# A Nanobody on the Helical Face of KDG44_14005: Reading an Interface Swap by Swap

The surface covered here is one face of a helix and the loop that follows it. The helix offers small nonpolar side chains with an acid and a lysine among them; the loop adds a proline and more acidic residues. The target is UPF0125 protein KDG44_14005 from Pseudomonadota, and the binder is a nanobody, a single antibody domain that makes contact mainly through three loops, CDR1 to CDR3. Structures and binding effects alike come from a prediction model; none has been measured in a laboratory.

Target sequence: MRIQVELAWSPRAGEVQLLTLTLPQGATIADAIAKAVARGVWDSPPELAPAVWGRARDASHPLRDGDRLELLRPLAADPMEARRRRHRGARQAKK

Starting nanobody: EVQLVESGGGVVQPGGSLRLSCVASRIPIGSNFMAWYRQTPGNQRDWLATIGSDGETGYADSVKGRFTVSRDNAKNTVYLQMNSLRPEDTALYYCRDFNRGYWGQGTLVTVSS

In silico complex, binder last:
């Protein structure tokens, strides 16, 4: 049984690149990245942080049919995003 | 604690061959996405080769046809066979586990007469 996963990444602000991957059932994020590397999608494996439906996951996380896998810039390389996440948490606590 | 330990580096003449090994402790790597990189002083690590859980491989253009990545799951080991070595291949060689984000400490390869 095979699954389809949409791989998304942003090479620059305001741009999203998409690739649909067909993987075996039980495939992980690492398997998806390995497939894309083997197909020559990038010149080298990207140094990006994986997320599934917007939640950060490690590369061992299993994928399901129809998942959207996002490769995001690492949080340490985006200090404004780290600030926004802490700020949103503080507002929720005031509720 | 998890460790990746590279070995097999050394000094070799141009045109020679070496086989590097990367042995993992405390985690099985037989189904992991594994890679080899190298680094020269003052430069970033350059990707060389990957091997996926299904055995599918990828190579950087600079080493394609000369280097071969492989895996022996019984030994929990990934290999890099390096043939037709050139002085430009002189570097510190690293093994990487993408699934967990671990790096080895590196093994030095020197290609000179």
């Amino acid at each position: 049984m095979r699954i389809q996963v949409e791989l998304a990444w942003s090479p620059r602000a305001g741009e999203v690149q998409l690739l649909t991957l067909t993987l075996p059932q039980g495939a992980t994020i690492a398997d998806a990245i390995a497939k894309a590397v083997a197909r020559g999608v990038w010149d080298s494996p990207p140094e990006l942080a994986p997320a599934v439906w917007g939640r950060a996951r490690d590369a061992s996380h299993p994928l399901r049919d129809g998942d959207r896998l996002e490769l995001l810039r690492p949080l340490a390389a985006d200090p404004m995003e780290a600030r926004r996440r802490r700020h949103r948490g503080a507002r929720q606590a005031k509720k | 604690e998890v460790q990746l330990v590279e070995s097999g580096g050394g000094v070799v003449q141009p045109g020679g061959s070496l086989r590097l090994s990367c042995v993992a402790s405390r985690i099985p790597i037989g189904s992991n996405f594994m890679a080899w990189y190298r680094q020269t002083p003052g430069n970033q690590r350059d990707w060389l080769a990957t091997i996926g859980s299904d055995g599918e491989t990828g190579y950087a253009d600079s080493v394609k046809g000369r280097f071969t990545v492989s895996r022996d799951n019984a030994k929990n080991t990934v290999y890099l066979q390096m043939n037709s070595l050139r002085p430009e291949d002189t570097a510190l060689y690293y093994c990487r586990d993408f699934n967990r984000g671990y790096w080895g400490q590196g093994t030095l390869v020197t290609v000179s007469s």

Residues are numbered sequentially along each chain, not by an antibody scheme. In the starting model, binder F33 (CDR1) lies against target A30, I33 and A34. Binder W47, a framework residue, covers V37, D43, S44 and P45, while T50 (CDR2) also meets V37. Three more CDR2 residues are polar: S53 hydrogen-bonds to D31, and D54 and E56 both form salt bridges with K35. From CDR3, R96 pairs with E47 and F98 rests on P45.

Each variant below is compared with the parent, the best-ranked design at that point. A swap that ranks better joins the parent; any other is dropped.

## 1. F98L

The swap replaces the CDR3 phenylalanine at binder position 98 with leucine. Predicted binding is much weaker, so the parent stays as it is. In the parent, F98 sits against target P45. The model finds no reliable placement for L98, so its contacts can't be read. One plausible reason is that leucine lacks the flat aromatic ring that phenylalanine offers to a proline.

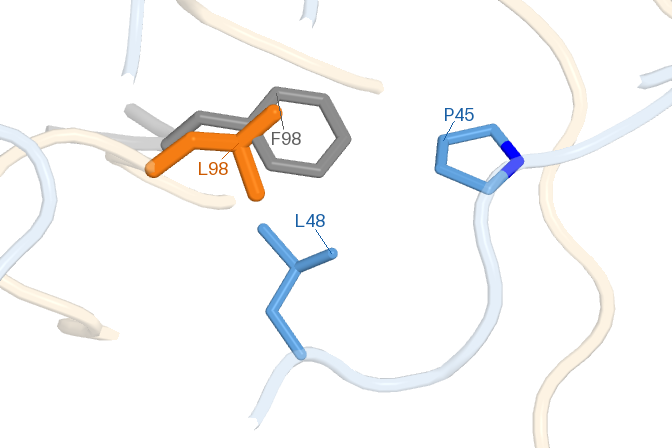
Close-up of F98L near target P45 and L48, with the old side chain in gray, the new one in orange and the target's residues in blue. These views use one predicted model apiece and draw its polar contacts as dashes; the text counts only contacts that most of the models share.

## 2. T57W

Here a small CDR2 residue, T57, becomes tryptophan. The variant ranks far worse, and the parent is kept. T57 only grazes target A38, so little contact was at stake. The new complex isn't predicted with confidence. Tryptophan is far larger than threonine, and this edge of the interface may have no room for it.

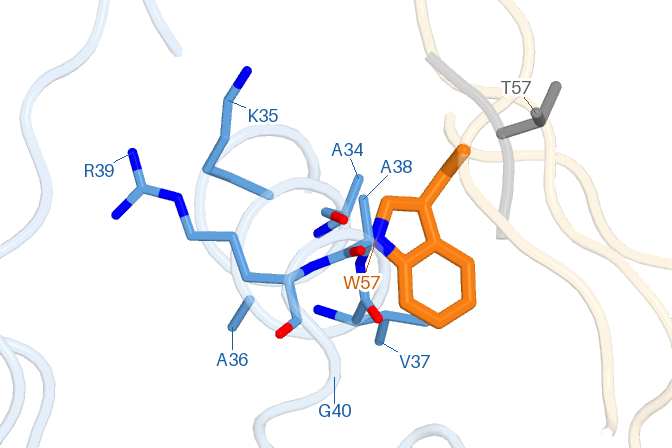
Close-up of T57W near target K35, V37, A38 and R39, with the variant laid onto the earlier design's pose.

## 3. T50V and S53T

Two CDR2 swaps arrive together: T50 to valine and S53 to threonine. The pair is strongly disfavored by the calculation, and neither swap is carried forward. In the parent, T50 touches target V37 and S53 hydrogen-bonds to D31. The model gives no dependable pose for the variant, so the loss can't be assigned to either swap. Both are modest changes in size, and the contacts don't explain why the drop is so large.

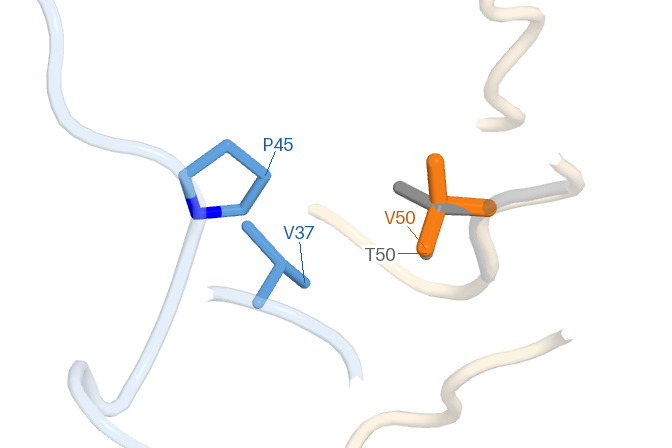
Close-up of T50V near target V37 and P45, with the variant laid onto the earlier design's pose.

## 4. T50L

This variant changes T50 alone, to leucine. It is computed to be unfavorable, by a plain margin rather than a large one, and the parent stands. T50 normally rests against target V37, a nonpolar neighbor that might seem to welcome leucine. Yet the placement of L50 is uncertain. Leucine is bulkier than threonine and lacks its hydroxyl, and either difference could be responsible.

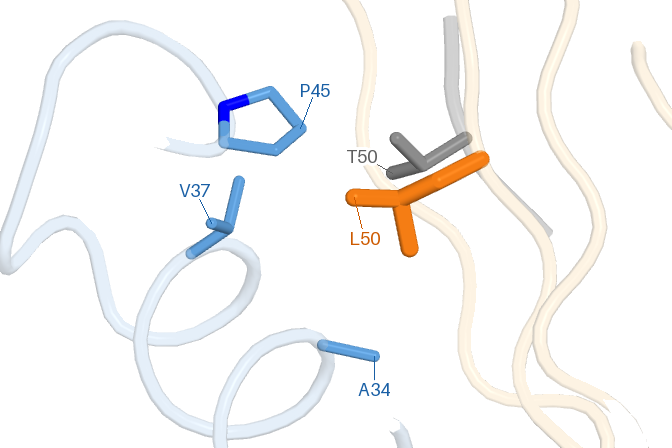
Close-up of T50L near target A34, V37 and P45.

## 5. S31R and D54L

One swap in CDR1, S31 to arginine, is paired with one in CDR2, D54 to leucine. The modelled interaction gets much stronger, and both swaps enter the parent. S31 had only brushed target D31, and R31 does little more at G26. The larger change is at position 54, where the salt bridge with K35 gives way to nonpolar packing on P24 and D31. N99 in CDR3 also gains contact with A59. Leucine probably suits the nonpolar surface of P24 better than a charged aspartate does, but the two swaps were never separated, so the credit remains shared.

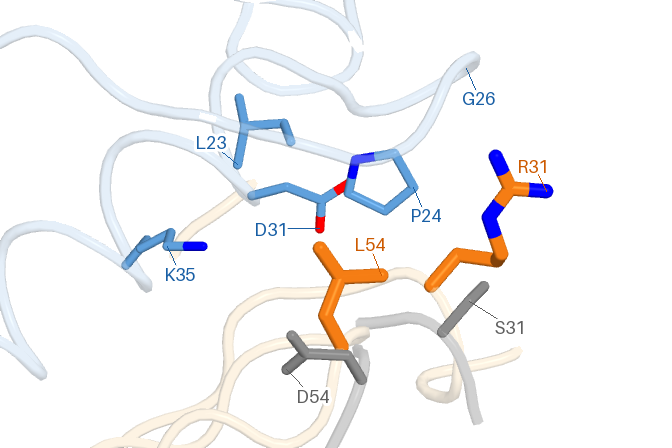
Close-up of S31R and D54L near target P24, G26, D31 and K35.

## 6. F33W and T57S

F33 in CDR1 becomes tryptophan while T57 in CDR2 becomes serine. Predicted binding is far weaker, and the parent is unchanged. F33 is well buried against target I33, A34 and V37, whereas T57 barely reaches A38. Neither new side chain is placed with confidence. Tryptophan may be too large for the space F33 fills, though the pairing leaves the share of each swap unknown.

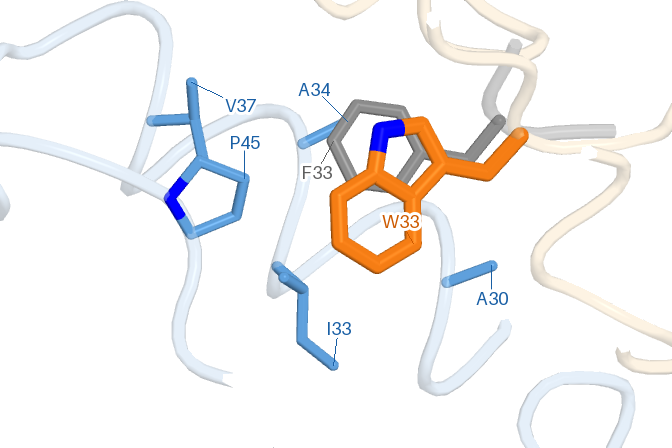
Close-up of F33W near target A30, I33, A34 and V37.

## 7. E56D

The swap shortens an acidic CDR2 side chain by one carbon, from glutamate to aspartate. The variant ranks better and becomes the parent. E56 had been lying against target K35 without a salt bridge in the current model. D56 keeps that contact, adds the salt bridge and also touches A38. The charge is the same, so the shorter reach seems to place it better beside the lysine.

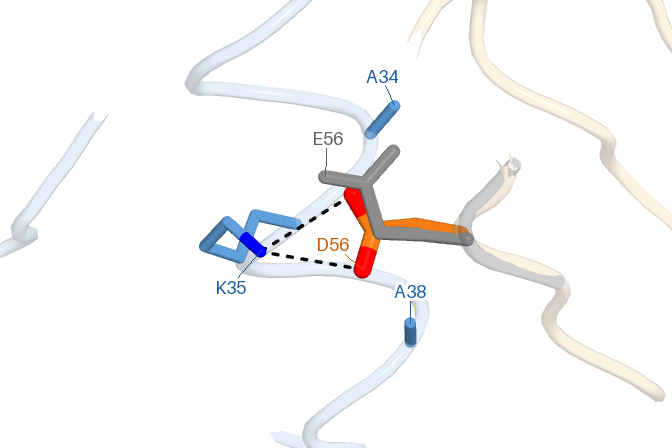
Close-up of E56D near target A34, K35 and A38.

## 8. L54M and N99V

L54 in CDR2 becomes methionine, and N99 in CDR3 becomes valine. The combination is strongly disfavored by the calculation, so both are dropped. M54 keeps the contacts with target P24 and D31 and even adds A27. V99 touches A59 but gives up the hydrogen bond that N99 makes to S60. That lost bond may contribute, yet the contacts don't account for so large a decline, and the two swaps can't be told apart.

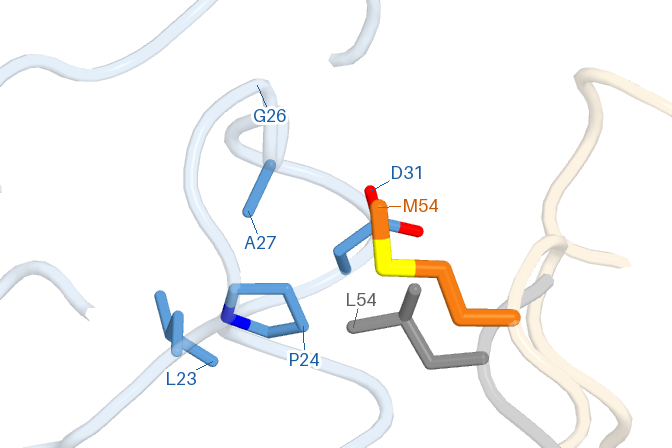
Close-up of L54M near target P24, A27 and D31.

## 9. D56L

The acidic D56 in CDR2 is replaced by leucine, similar in size to a short acid but uncharged. Predicted binding is much weaker, and D56 stays. It had contacted target K35 and A38 and paired its charge with the lysine. L56 has no trustworthy placement. Leucine can't form a salt bridge, which would leave K35 without its partner.

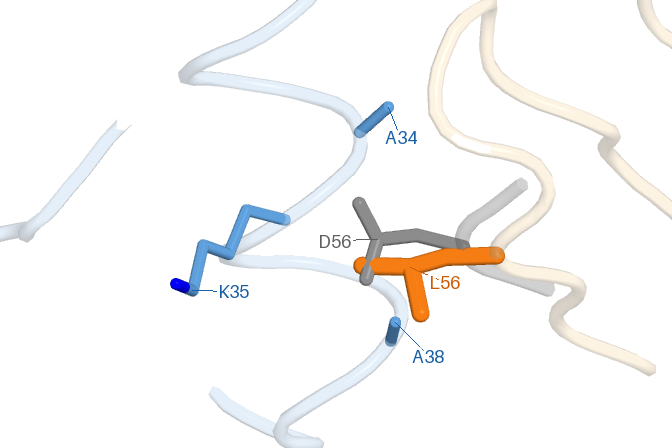
Close-up of D56L near target A34, K35 and A38.

## 10. F33V

The CDR1 phenylalanine at position 33 becomes valine. The modelled interaction gets weaker, and the parent keeps F33. V33 still meets target A30 and A34 but no longer covers I33, which F98 now touches instead. T50 also loses its contact with V37. Valine is probably too small to fill the space on its own.

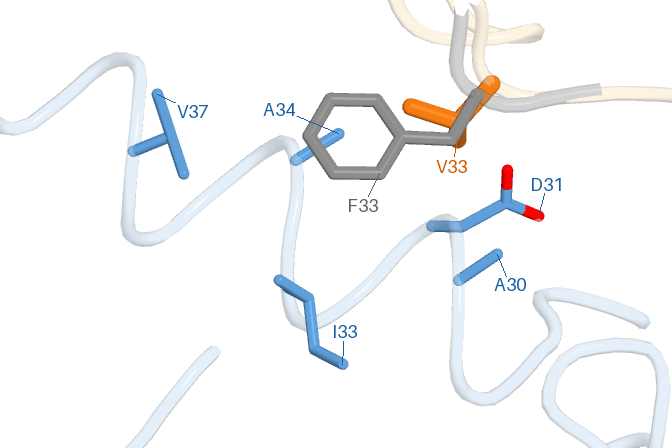
Close-up of F33V near target A30, I33, A34 and V37.

## 11. N99D

N99 in CDR3 becomes aspartate, nearly the same shape but negatively charged. This variant is computed to be unfavorable and is set aside. The hydrogen bond from N99 to target S60 disappears, and D99 makes only glancing contact with A30, A59 and S60. An acid gains little beside two alanines, which may be why nothing replaces the lost bond.

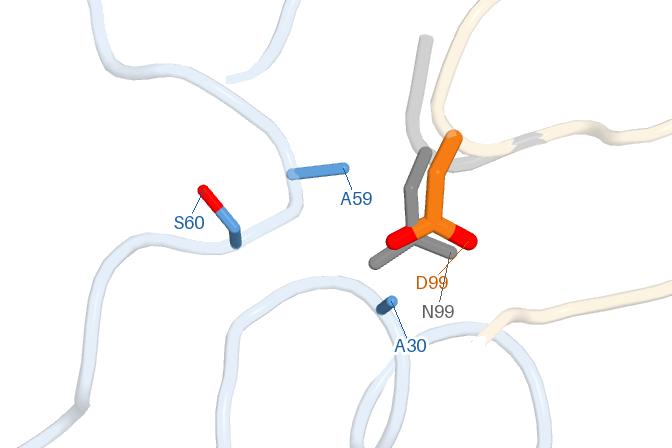
Close-up of N99D near target A30, A59 and S60.

## 12. R96G

The swap removes the whole side chain of R96 in CDR3, leaving glycine. The variant ranks worse, and R96 remains in the parent. That arginine forms a salt bridge with target E47, while G96 has no lasting contact with the target. Losing the positive charge opposite an acid is the likely cause.

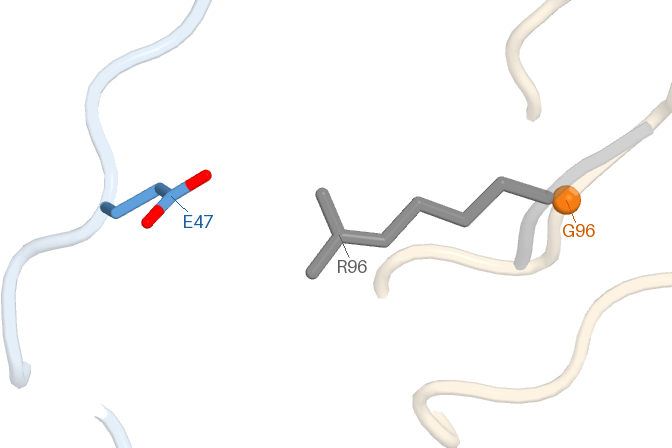
Close-up of R96G near target E47.

## 13. S53M

S53, a small polar residue in CDR2, becomes the longer, nonpolar methionine. Predicted binding drops sharply, and the serine is kept. S53 hydrogen-bonds to target D31, whereas M53 merely skims it. Methionine has no hydroxyl to offer an acidic partner, which plausibly explains much of the loss.

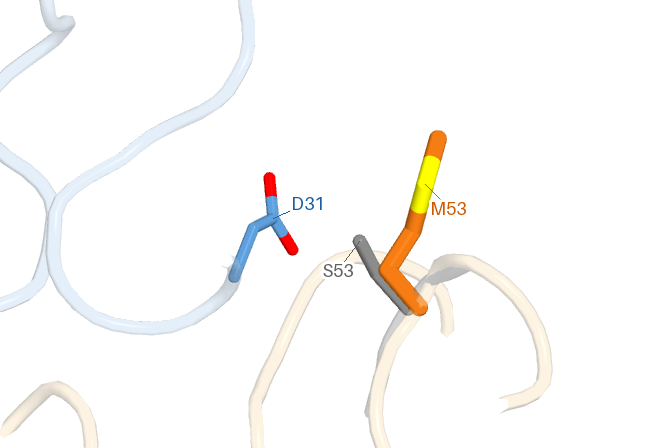
Close-up of S53M near target D31, with the old binder laid onto the new pose.

## 14. F33L

Position 33 in CDR1 is swapped again, this time from phenylalanine to leucine. The variant is favored by the calculation and becomes the parent. L33 holds the same two target residues as F33 did, I33 and A34, and D56 now reaches A34 as well. Leucine is larger than valine but less bulky than an aromatic ring, which may suit this spot. The contacts change so little that they explain the gain only in part.

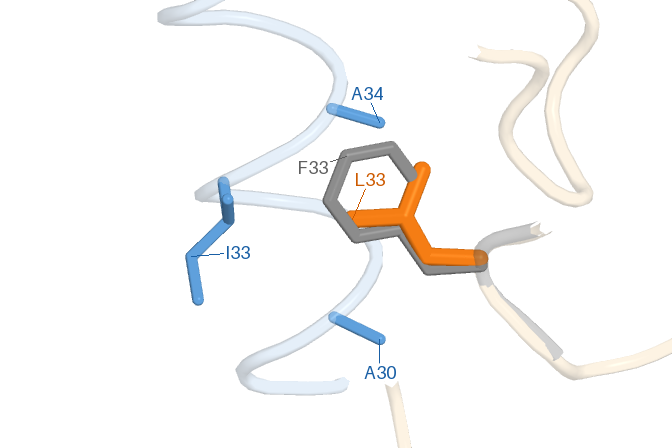
Close-up of F33L near target A30, I33 and A34, with the old binder laid onto the new pose.

## 15. N99F

N99 in CDR3 becomes phenylalanine, trading a polar side chain for an aromatic one. Predicted binding is stronger, and F99 joins the parent. N99 had touched target A59 and hydrogen-bonded to S60. F99 gives up that bond but spreads over A30, I33, P50 and A59. These four residues are all nonpolar, so a large nonpolar ring is a sensible match.

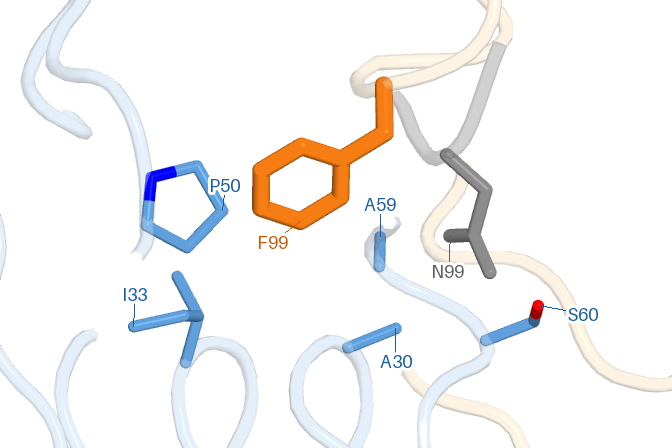
Close-up of N99F near target A30, I33, P50 and A59.

## 16. R96N and F99K

Two CDR3 residues change at once: R96 to asparagine and F99 to lysine. The pair ranks far worse, and neither is retained. N96 loses the salt bridge with target E47 and finds no stable contact. K99 leaves the nonpolar patch and forms a salt bridge with D58. F98 gains contact with I33, but W47 loses D43. One new charge pair seems not to repay the loss of another plus broad nonpolar cover, though the share of each swap is unresolved.

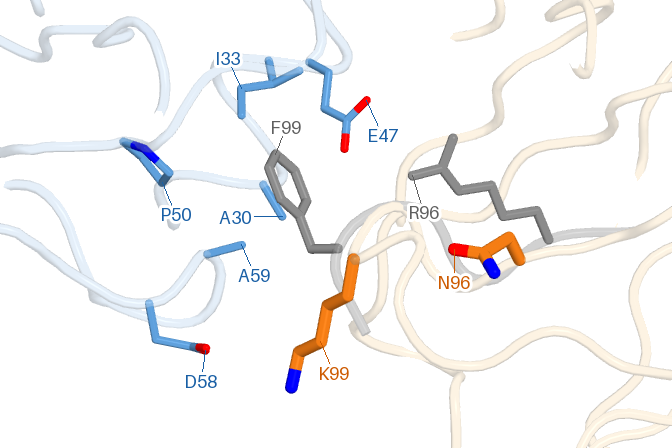
Close-up of R96N and F99K near target E47, P50, D58 and A59.

## 17. L54F

L54 in CDR2 becomes phenylalanine. The two designs rank about level, so the parent is left alone. F54 keeps the contacts with target P24 and D31 and adds A27. The extra contact brings no visible benefit; both side chains are large and nonpolar, and the site appears to accept either.

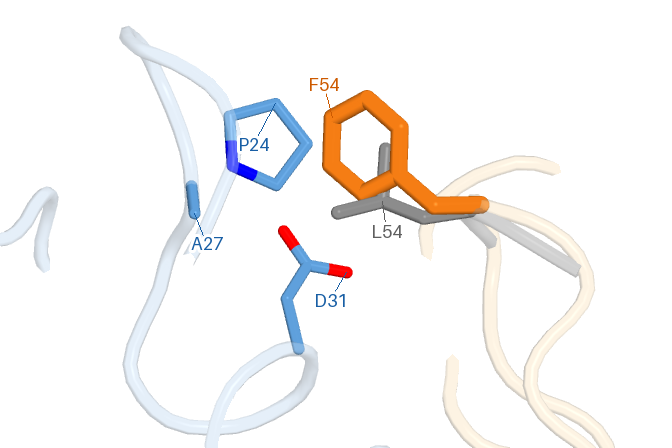
Close-up of L54F near target P24, A27 and D31.

## 18. L54A

The same leucine is now cut back to alanine. The modelled interaction gets weaker, and L54 is kept. A54 loses target P24 altogether and only just meets D31. Alanine is nonpolar too, so the likely problem is size: it is too short to cover the proline.

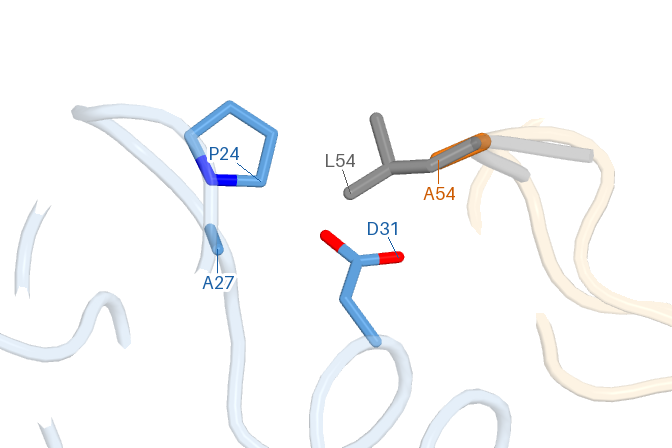
Close-up of L54A near target P24, A27 and D31.

## The design that results

The best-ranked design carries S31R, F33L, D54L, E56D and N99F, and its predicted binding is far stronger than that of the starting nanobody.

Final nanobody: EVQLVESGGGVVQPGGSLRLSCVASRIPIGRNLMAWYRQTPGNQRDWLATIGSLGDTGYADSVKGRFTVSRDNAKNTVYLQMNSLRPEDTALYYCRDFFRGYWGQGTLVTVSS

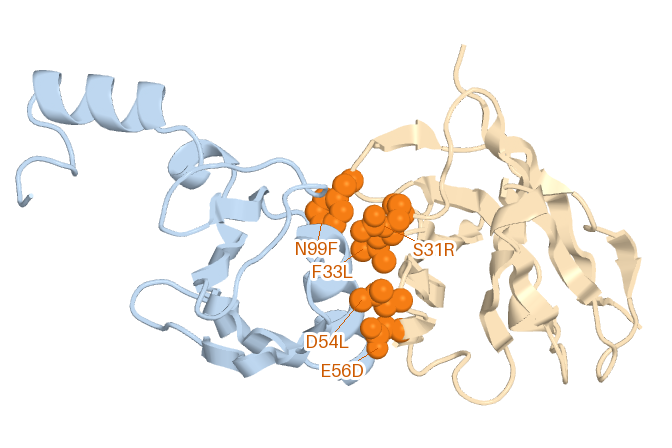
The whole final complex, with the target in pale blue, the binder in pale orange and the side chains that differ from the start as orange spheres.

## What this target wants from a binder

The predictions favor a nonpolar center framed by well-placed polar contacts. Over target I33 and A34, binder position 33 does best with leucine; valine is too small, and tryptophan fared badly, though only alongside another swap. Position 99 favors a broad aromatic side chain over A30, I33, P50 and A59, and the small, acidic or basic replacements tried there all accompany weaker predictions, two of them in pairs. Position 54 calls for a sizable nonpolar group against P24: leucine and phenylalanine rank alike, while alanine falls short.

Around that center, charge and polarity matter. Position 56 wants an acid facing K35, with aspartate ahead of glutamate, and position 96 wants arginine facing E47. Position 53 should stay serine beside D31, since methionine ranks far worse; threonine was tried only in a pair. F98 on P45 is best left aromatic, and T50 beside V37 best left as threonine. W47 covers V37 to P45 and was never varied. R31 came in with D54L and touches little, so its own value is unknown.

The predictions advise against bulk at position 57, against uncharged side chains opposite K35 or E47, and against trading the nonpolar cover at position 99 for a charge.